How does a small helical protein hold on to a surface that is partly greasy and partly charged? The site here joined a strand edge to a pair of helices, with aromatic rings and aliphatic side chains lying close to a glutamate and an arginine. A binder had to cover the hydrocarbon while leaving those charges with either water or a partner.

The target was a bacterial RelE/ParE family toxin from a type II toxin-antitoxin system: MSYRAEYTPLFGSNLIRYAGLRGRIFRRVKRVLENPYHNTERLGHEPGQANLRGCRSARIDRNFRLVFVICEECRAVPECEYCFCEGLPDQTVVFLTVGTHERAYALRESEAEYDQ

The starting design was a 64-residue minibinder: MTKEEAEAYLDEREEAIGPNAEAFYILIAYFLDGRGDDGEVFSEEDSEILIAVAERYVAEIEAQ

Structure prediction before any mutation:
């Protein structure tokens, strides 16, 4: 019954940055894959911040968040800018990043600016 | 698996895609999930060895 997982380069780079938290991160990843709608928060678009509509977050602990999309959900949200689900089946979760609350939710603006 | 076997596995991946830290970032996530990106299944011991070698490869790429 588990969802399948896909991962992004940003998620992997943060697994290196947060090496001491890998056990906690993947325990939460496993729970997300069991039911990504349970105990997860839909994200939105706050003014002046990255547009996270179509994404969800899950708490790892007080300060750390796991940010992901559920492919059947994010494909149904036209404003979702991080839907990396083209060609992927339903019941797939793409993990976008992990980080502190502050870094996890702000990353798109700084990375997009830097990549451009 | 041995360290040398893990190096051979990762060398094949690097040969196919070039020295690309992003590819190894993705593989580290798969290895922590206990598998490869092509559906391979790895024991916890093998995954730890693969992760260690992949992290070294990333460090070498980023130091250049």
């Amino acid at each position: 019954m588990s969802y399948r997982a896909e991962y992004t380069p940003l998620f992997g780079s943060n697994l290196i940055r947060y090496a001491g938290l890998r056990g906690r991160i993947f325990r939460r990843v496993k729970r997300v894959l069991e039911n990504p709608y349970h105990n997860t928060e839909r994200l939105g678009h706050e003014p002046g911040q990255a547009n996270l509509r179509g994404c969800r977050s899950a708490r790892i602990d007080r300060n750390f968040r796991l940010v992901f999309v559920i492919c059947e959900e994010c494909r149904a949200v036209p404003e979702c800018e991080y839907c990396f689900c083209e060609g992927l089946p339903d019941q797939t979760v793409v993990f976008l990043t992990v980080g502190t609350h502050e870094r996890a939710y702000a990353l798109r603006e700084s990375e997009a600016e830097y990549d451009q | 698996m041995t360290k040398e076997e893990a190096e051979a596995y990762l060398d094949e991946r690097e040969e196919a895609i070039g020295p690309n830290a992003e590819a190894f970032y993705i593989l580290i996530a798969y290895f922590l999930d206990g598998r490869g990106d092509d559906g391979e299944v790895f024991s916890e011991e093998d995954s730890e060895i693969l992760i260690a070698v992949a992290e070294r490869y990333v460090a070498e790429i980023e130091a250049q």

The binder's second helix lay across the site, with support from its third. Every structure and every change in binding came from computation, not measurement.

## Y25Q

The sequence containing Y25Q was predicted to bind the target more loosely than the starting design. The binder's Y25, in the second helix, had spread its ring over the target's P9, G12, S13 and I16. With glutamine, no reliable placement of the binder emerged. Glycine and serine leave a low patch on a helix, which a broad ring probably covered better than a flexible amide could. We kept the tyrosine.

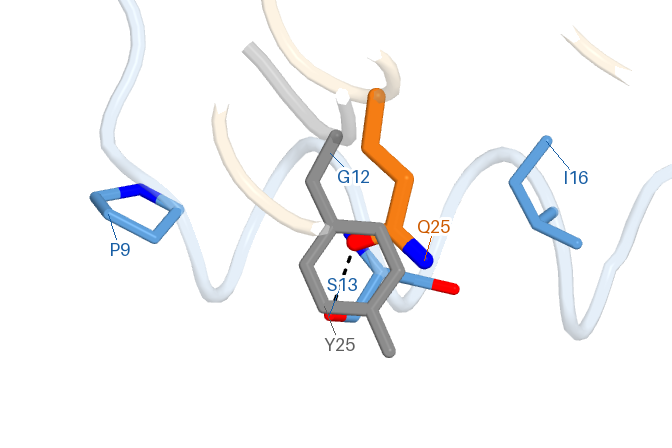
Y25Q beside target P9, G12, S13 and I16, with the old side chain in gray, the new one in orange and target residues in blue. Dashes in these pictures mark polar contacts in a single prediction; the discussion ignores those that don't recur across predictions.

## Y30R

Given Y30R, the mutant was expected to surpass the starting design, and it became the running best. The binder's Y30 had hydrogen-bonded to the target's E6 and leaned on its Y7. Arginine kept the Y7 contact and formed a salt bridge with E6. That charge pairing may explain the gain, which came although the binder's loop residue R35 lost its hydrogen bond to the backbone of target A5.

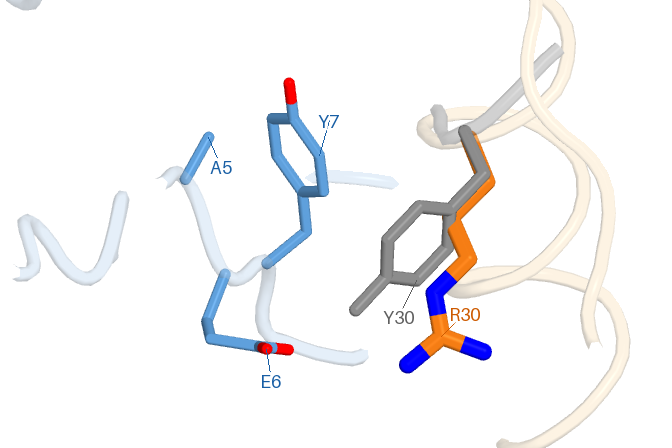
Y30R with target A5, E6 and Y7.

## L32Y

After L32Y, predicted binding remained comparable, and we stayed with leucine. The binder's L32 had touched the target's L15, R22 and F26, whereas tyrosine met F26 and R27, and the whole binder shifted. Its Y25 left target P9 and G12 for L15 and a hydrogen bond to R22, while its E22 moved from P9 to G12. The ring apparently traded one set of contacts for another.

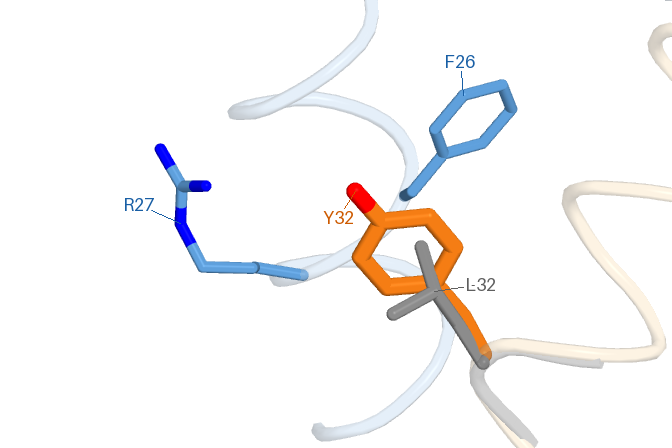
L32Y near target F26 and R27, with the old binder laid onto the new pose.

## E22D

The E22D mutant's engagement with the target likely intensified, making it the running best. Both the old glutamate and the new aspartate, on the binder's second helix, rested against the target's P9. The swap removed a methylene and kept the charge, but the unchanged contacts did not explain the gain.

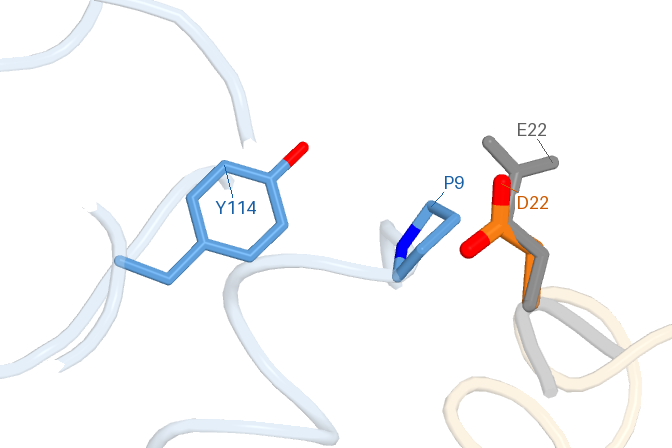
E22D with target P9 and Y114.

## I26D

The sequence containing I26D bound far more loosely in the prediction and was set aside. In the running best, the binder's I26 lay against the target's T8 and P9. With aspartate, the complex could not be modelled with confidence. A carboxylate is costly to strip of water, and this nonpolar contact presumably offered nothing in return.

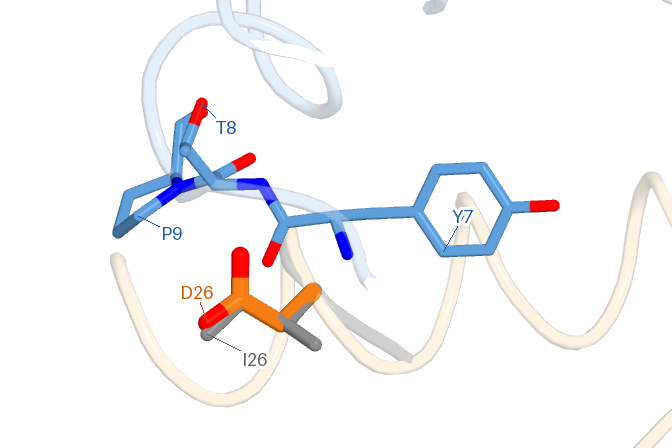
I26D with target Y7, T8 and P9, the mutant laid onto the earlier design's pose.

## L32F

Given L32F, the mutant was expected to roughly equal the running best, so leucine stayed. Phenylalanine retained leucine's contacts with target L15 and R22 but lost F26. Elsewhere, the binder's E48 gained a salt bridge to target R22, and its A29 lost touch with target F11. Gains and losses seemed to cancel.

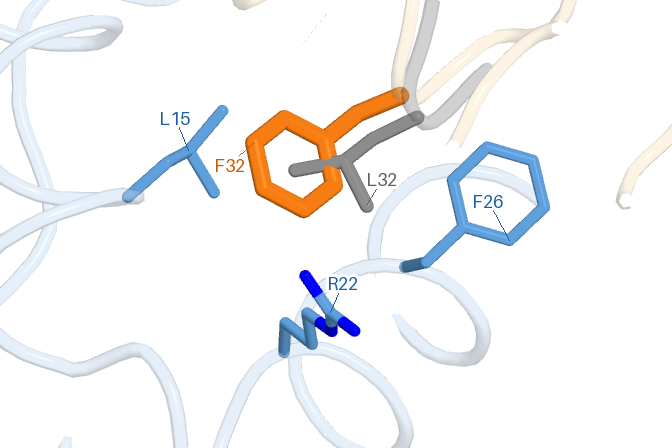
L32F with target L15, R22 and F26.

## D33E

Predicted binding improved after D33E, and we carried the swap forward. The binder's D33 had hydrogen-bonded to the target's Y7, touched Y7 and F26, and formed a salt bridge with the target's K30. Glutamate kept all but the salt bridge. So we had a better outcome despite a lost ion pair. Perhaps the longer side chain reached Y7 with less strain, though the contacts alone could not tell us.

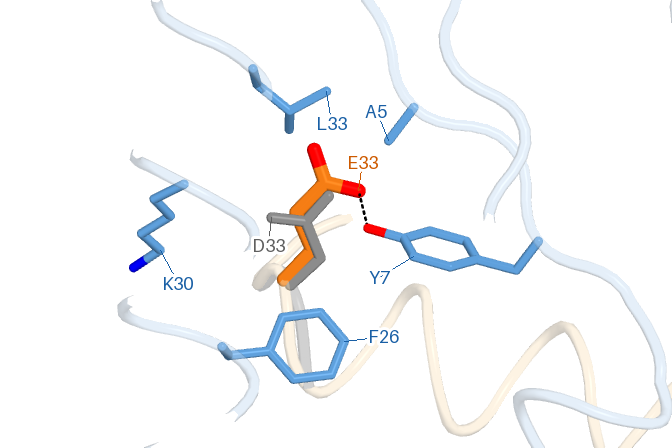
D33E with target A5, Y7, F26, K30 and L33.

## I28S

The I28S mutant's engagement with the target likely faded sharply, and we kept isoleucine. The binder's I28 had nestled against the target's I16, while serine made no lasting contact with the target. The binder's R35 regained its hydrogen bond to the backbone of target A5, but that evidently fell far short of replacing a snug fit between hydrocarbon side chains.

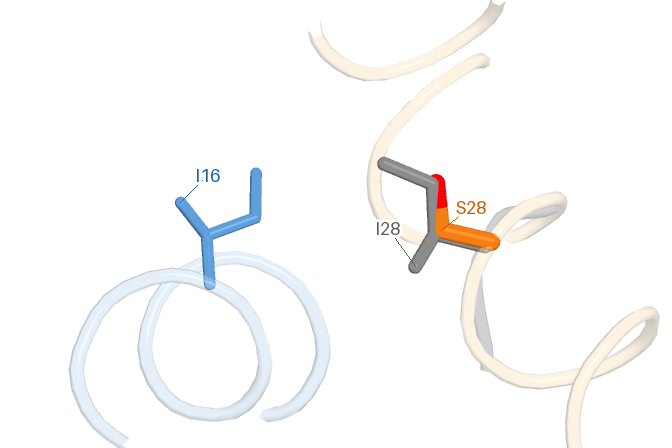
I28S with target I16.

## L32A

The sequence containing L32A was predicted to bind more tightly and became the running best. Alanine gave up leucine's contact with target L15 but still touched R22 and F26. Meanwhile, the binder's third helix engaged target R22 further, through a salt bridge from E48 and a contact from I51.

A smaller side chain may have left room for that helix and the arginine to meet. The E48 bridge had also appeared with phenylalanine, without a net gain, so it was probably not the whole explanation.

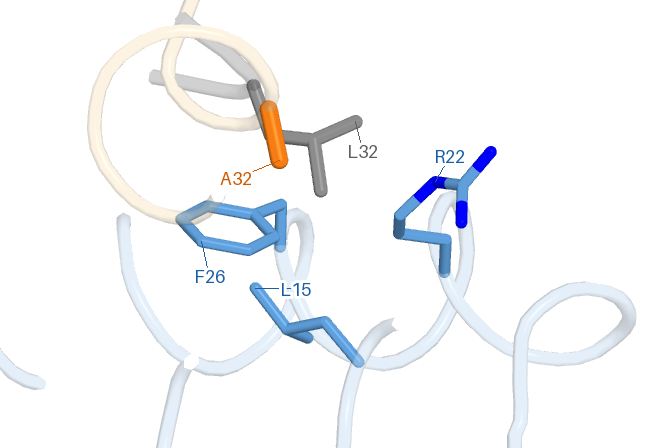
L32A with target L15, R22 and F26.

## D22K, A32Q and E33V

Given D22K, A32Q and E33V together, the mutant was expected to fall far short of the running best, and none was kept. The binder's D22 had touched target P9, A32 had met R22 and F26, and E33 had contacted F26 and hydrogen-bonded to Y7. The mutant had no dependable bound arrangement. Lysine reversed a charge, glutamine added polar bulk, and valine removed a hydrogen-bonding group. Any of these could have mattered, and we could not separate them.

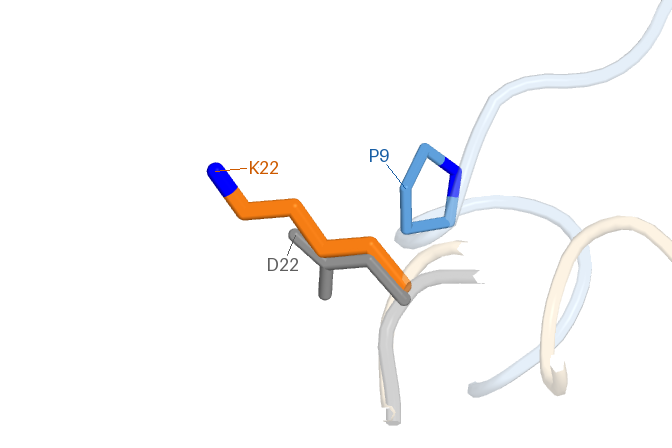
D22K from the combined mutant with target P9, laid onto the earlier design's pose.

## Y25Q on the updated binder

After Y25Q was made in the current running best, predicted binding deteriorated severely, and tyrosine stayed. The binder's Y25 still covered target P9, G12, S13 and I16, and glutamine again left the binder's placement uncertain. The gains elsewhere had apparently not made the ring dispensable.

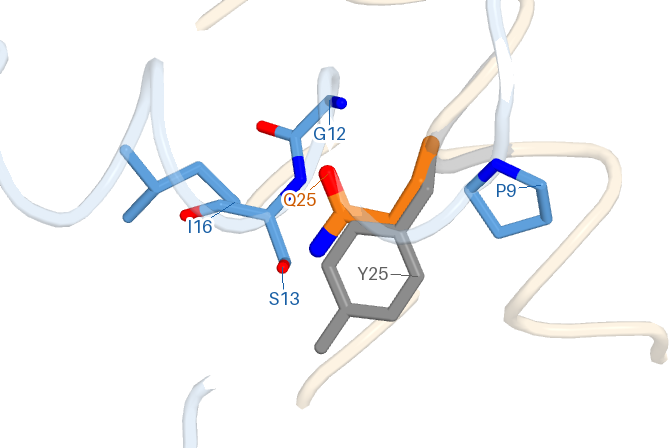
Y25Q with target P9, G12, S13 and I16, the mutant laid onto the earlier design's pose.

## A32W

The A32W mutant's engagement with the target likely weakened, so we retained alanine. Tryptophan kept alanine's contacts with target R22 and F26 and reached L15 as well. But the binder's E48 and I51 both lost their hold on R22. This fitted the idea that bulk here competed with the third helix: the residue itself touched more of the target, yet the design fared worse.

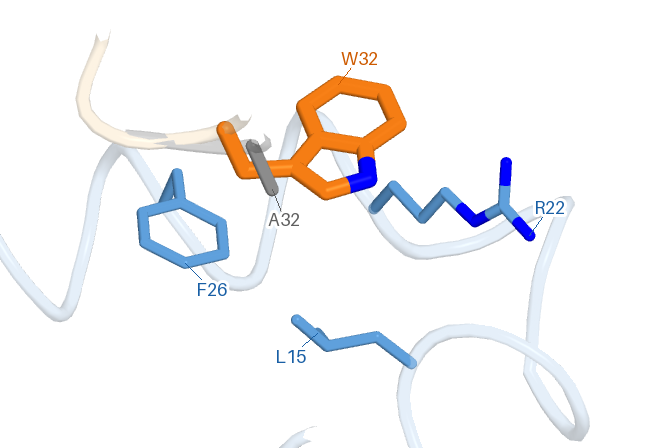
A32W with target L15, R22 and F26.

## I28M, A29S and R30E

The sequence containing I28M, A29S and R30E was predicted to bind much more loosely and was dropped. The binder's I28 had met target I16, A29 had sat against Y7 and F11, and R30 had touched Y7 while pairing with E6. No convincing complex emerged for the mutant. Glutamate might have repelled E6, serine put a hydroxyl against aromatic rings, and methionine changed the shape facing I16. No one swap could be singled out.

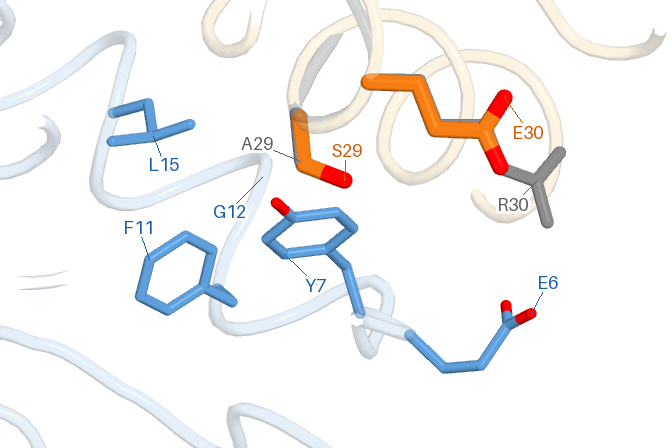
A29S and R30E with target E6, Y7, F11, G12 and L15, the mutant laid onto the earlier design's pose.

## D22N

Given D22N, the mutant was expected to match the running best, and aspartate stayed. Asparagine touched the target's P9 just as aspartate had. Since removing the charge changed little, while shortening glutamate had helped, length probably mattered more than charge at this binder position.

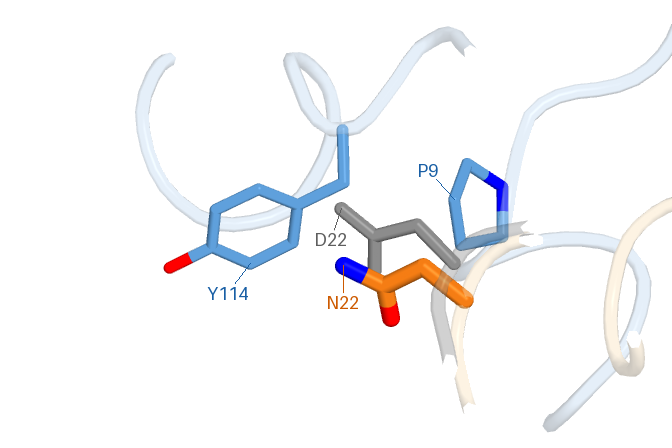
D22N with target P9 and Y114.

## L10M, R30L and F31Y

After L10M, R30L and F31Y together, predicted binding improved, and all were carried forward. Binder positions 10, in the first helix, and 31, in the second, had no persistent target contact before or after. At position 30, leucine kept arginine's contact with target Y7 but gave up the salt bridge to E6.

That bridge was therefore not essential in this setting. Leucine might have suited the Y7 ring, or the other swaps might have steadied the binder's fold, but we could credit only the combination.

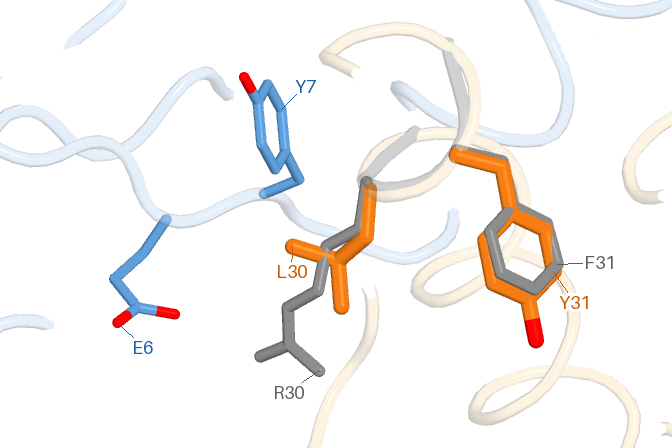
R30L and F31Y with target E6 and Y7.

## L30V

The L30V mutant's engagement with the target likely fell steeply, and leucine was retained. The binder's L30 had rested on target Y7, but with valine the binder found no trustworthy position. Being hydrophobic was evidently not enough. Tyrosine, arginine and leucine had all reached Y7, whereas valine is shorter and branches next to the backbone, which also suits a helix less well.

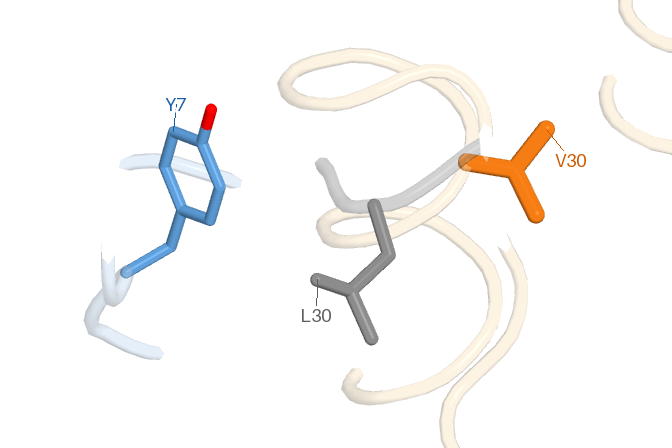
L30V with target Y7, the mutant laid onto the earlier design's pose.

## E14L

The sequence containing E14L was predicted to bind more tightly, and we kept it. Neither glutamate nor leucine at this position in the binder's first helix made sustained contact with the target. Leucine may have stabilized the binder's own fold, but the interface contacts offered no explanation.

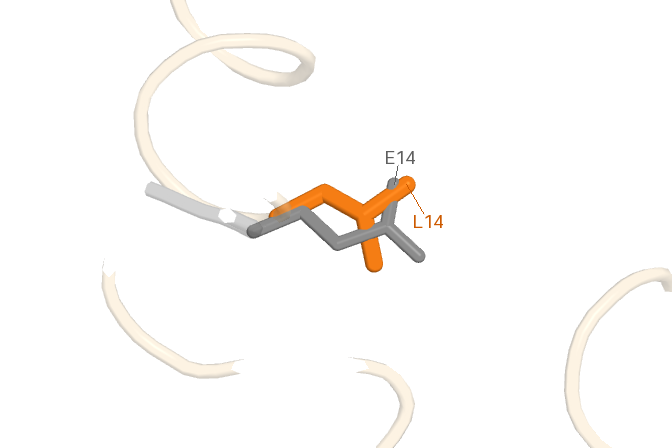
E14L, with no target residue close enough to be drawn.

## What the target asked of a binder

That mutant was the best overall, with a confidently modelled interface and predicted binding far better than at the start. It carried L10M, E14L, E22D, Y30L, F31Y, L32A and D33E: MTKEEAEAYMDERLEAIGPNADAFYILIALYAEGRGDDGEVFSEEDSEILIAVAERYVAEIEAQ

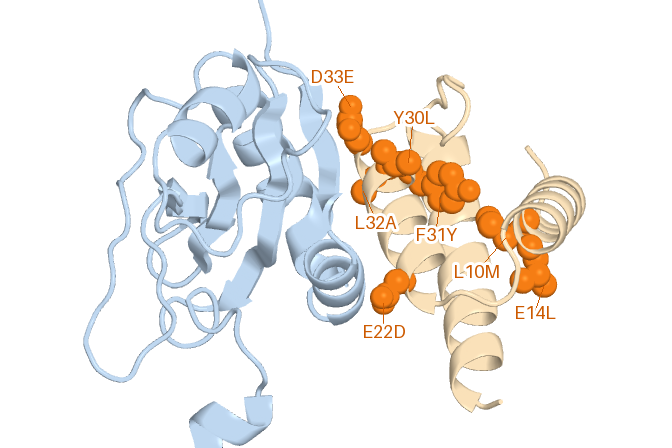
The final complex, with the target in pale blue, the binder in pale orange and side chains that differ from the start as orange spheres.

The predictions favored a largely nonpolar face on the binder's second helix. Y25 laid a broad ring over target P9, G12, S13 and I16, while I26 covered T8 and P9, and I28 met I16. A29 fitted against target Y7 and F11, although it was never changed alone. Position 30 seemed to need enough length to reach target Y7, with or without a charge for E6.

Around that face, they favored a short side chain at binder position 22, beside target P9, and glutamate at 33 to hydrogen-bond with target Y7. Alanine did best at 32, where it apparently left room for the third helix, whose E48 and E55 paired with target R22 while I51 lay against it. In the loop, the binder's R35 hydrogen-bonded to the backbone of target A5.

The predictions argued against polar replacements for the binder's Y25, I26 and I28, against valine at 30, and against tryptophan at 32. On the whole, they favored preserving the nonpolar fit and giving each side chain the right size over holding on to every salt bridge.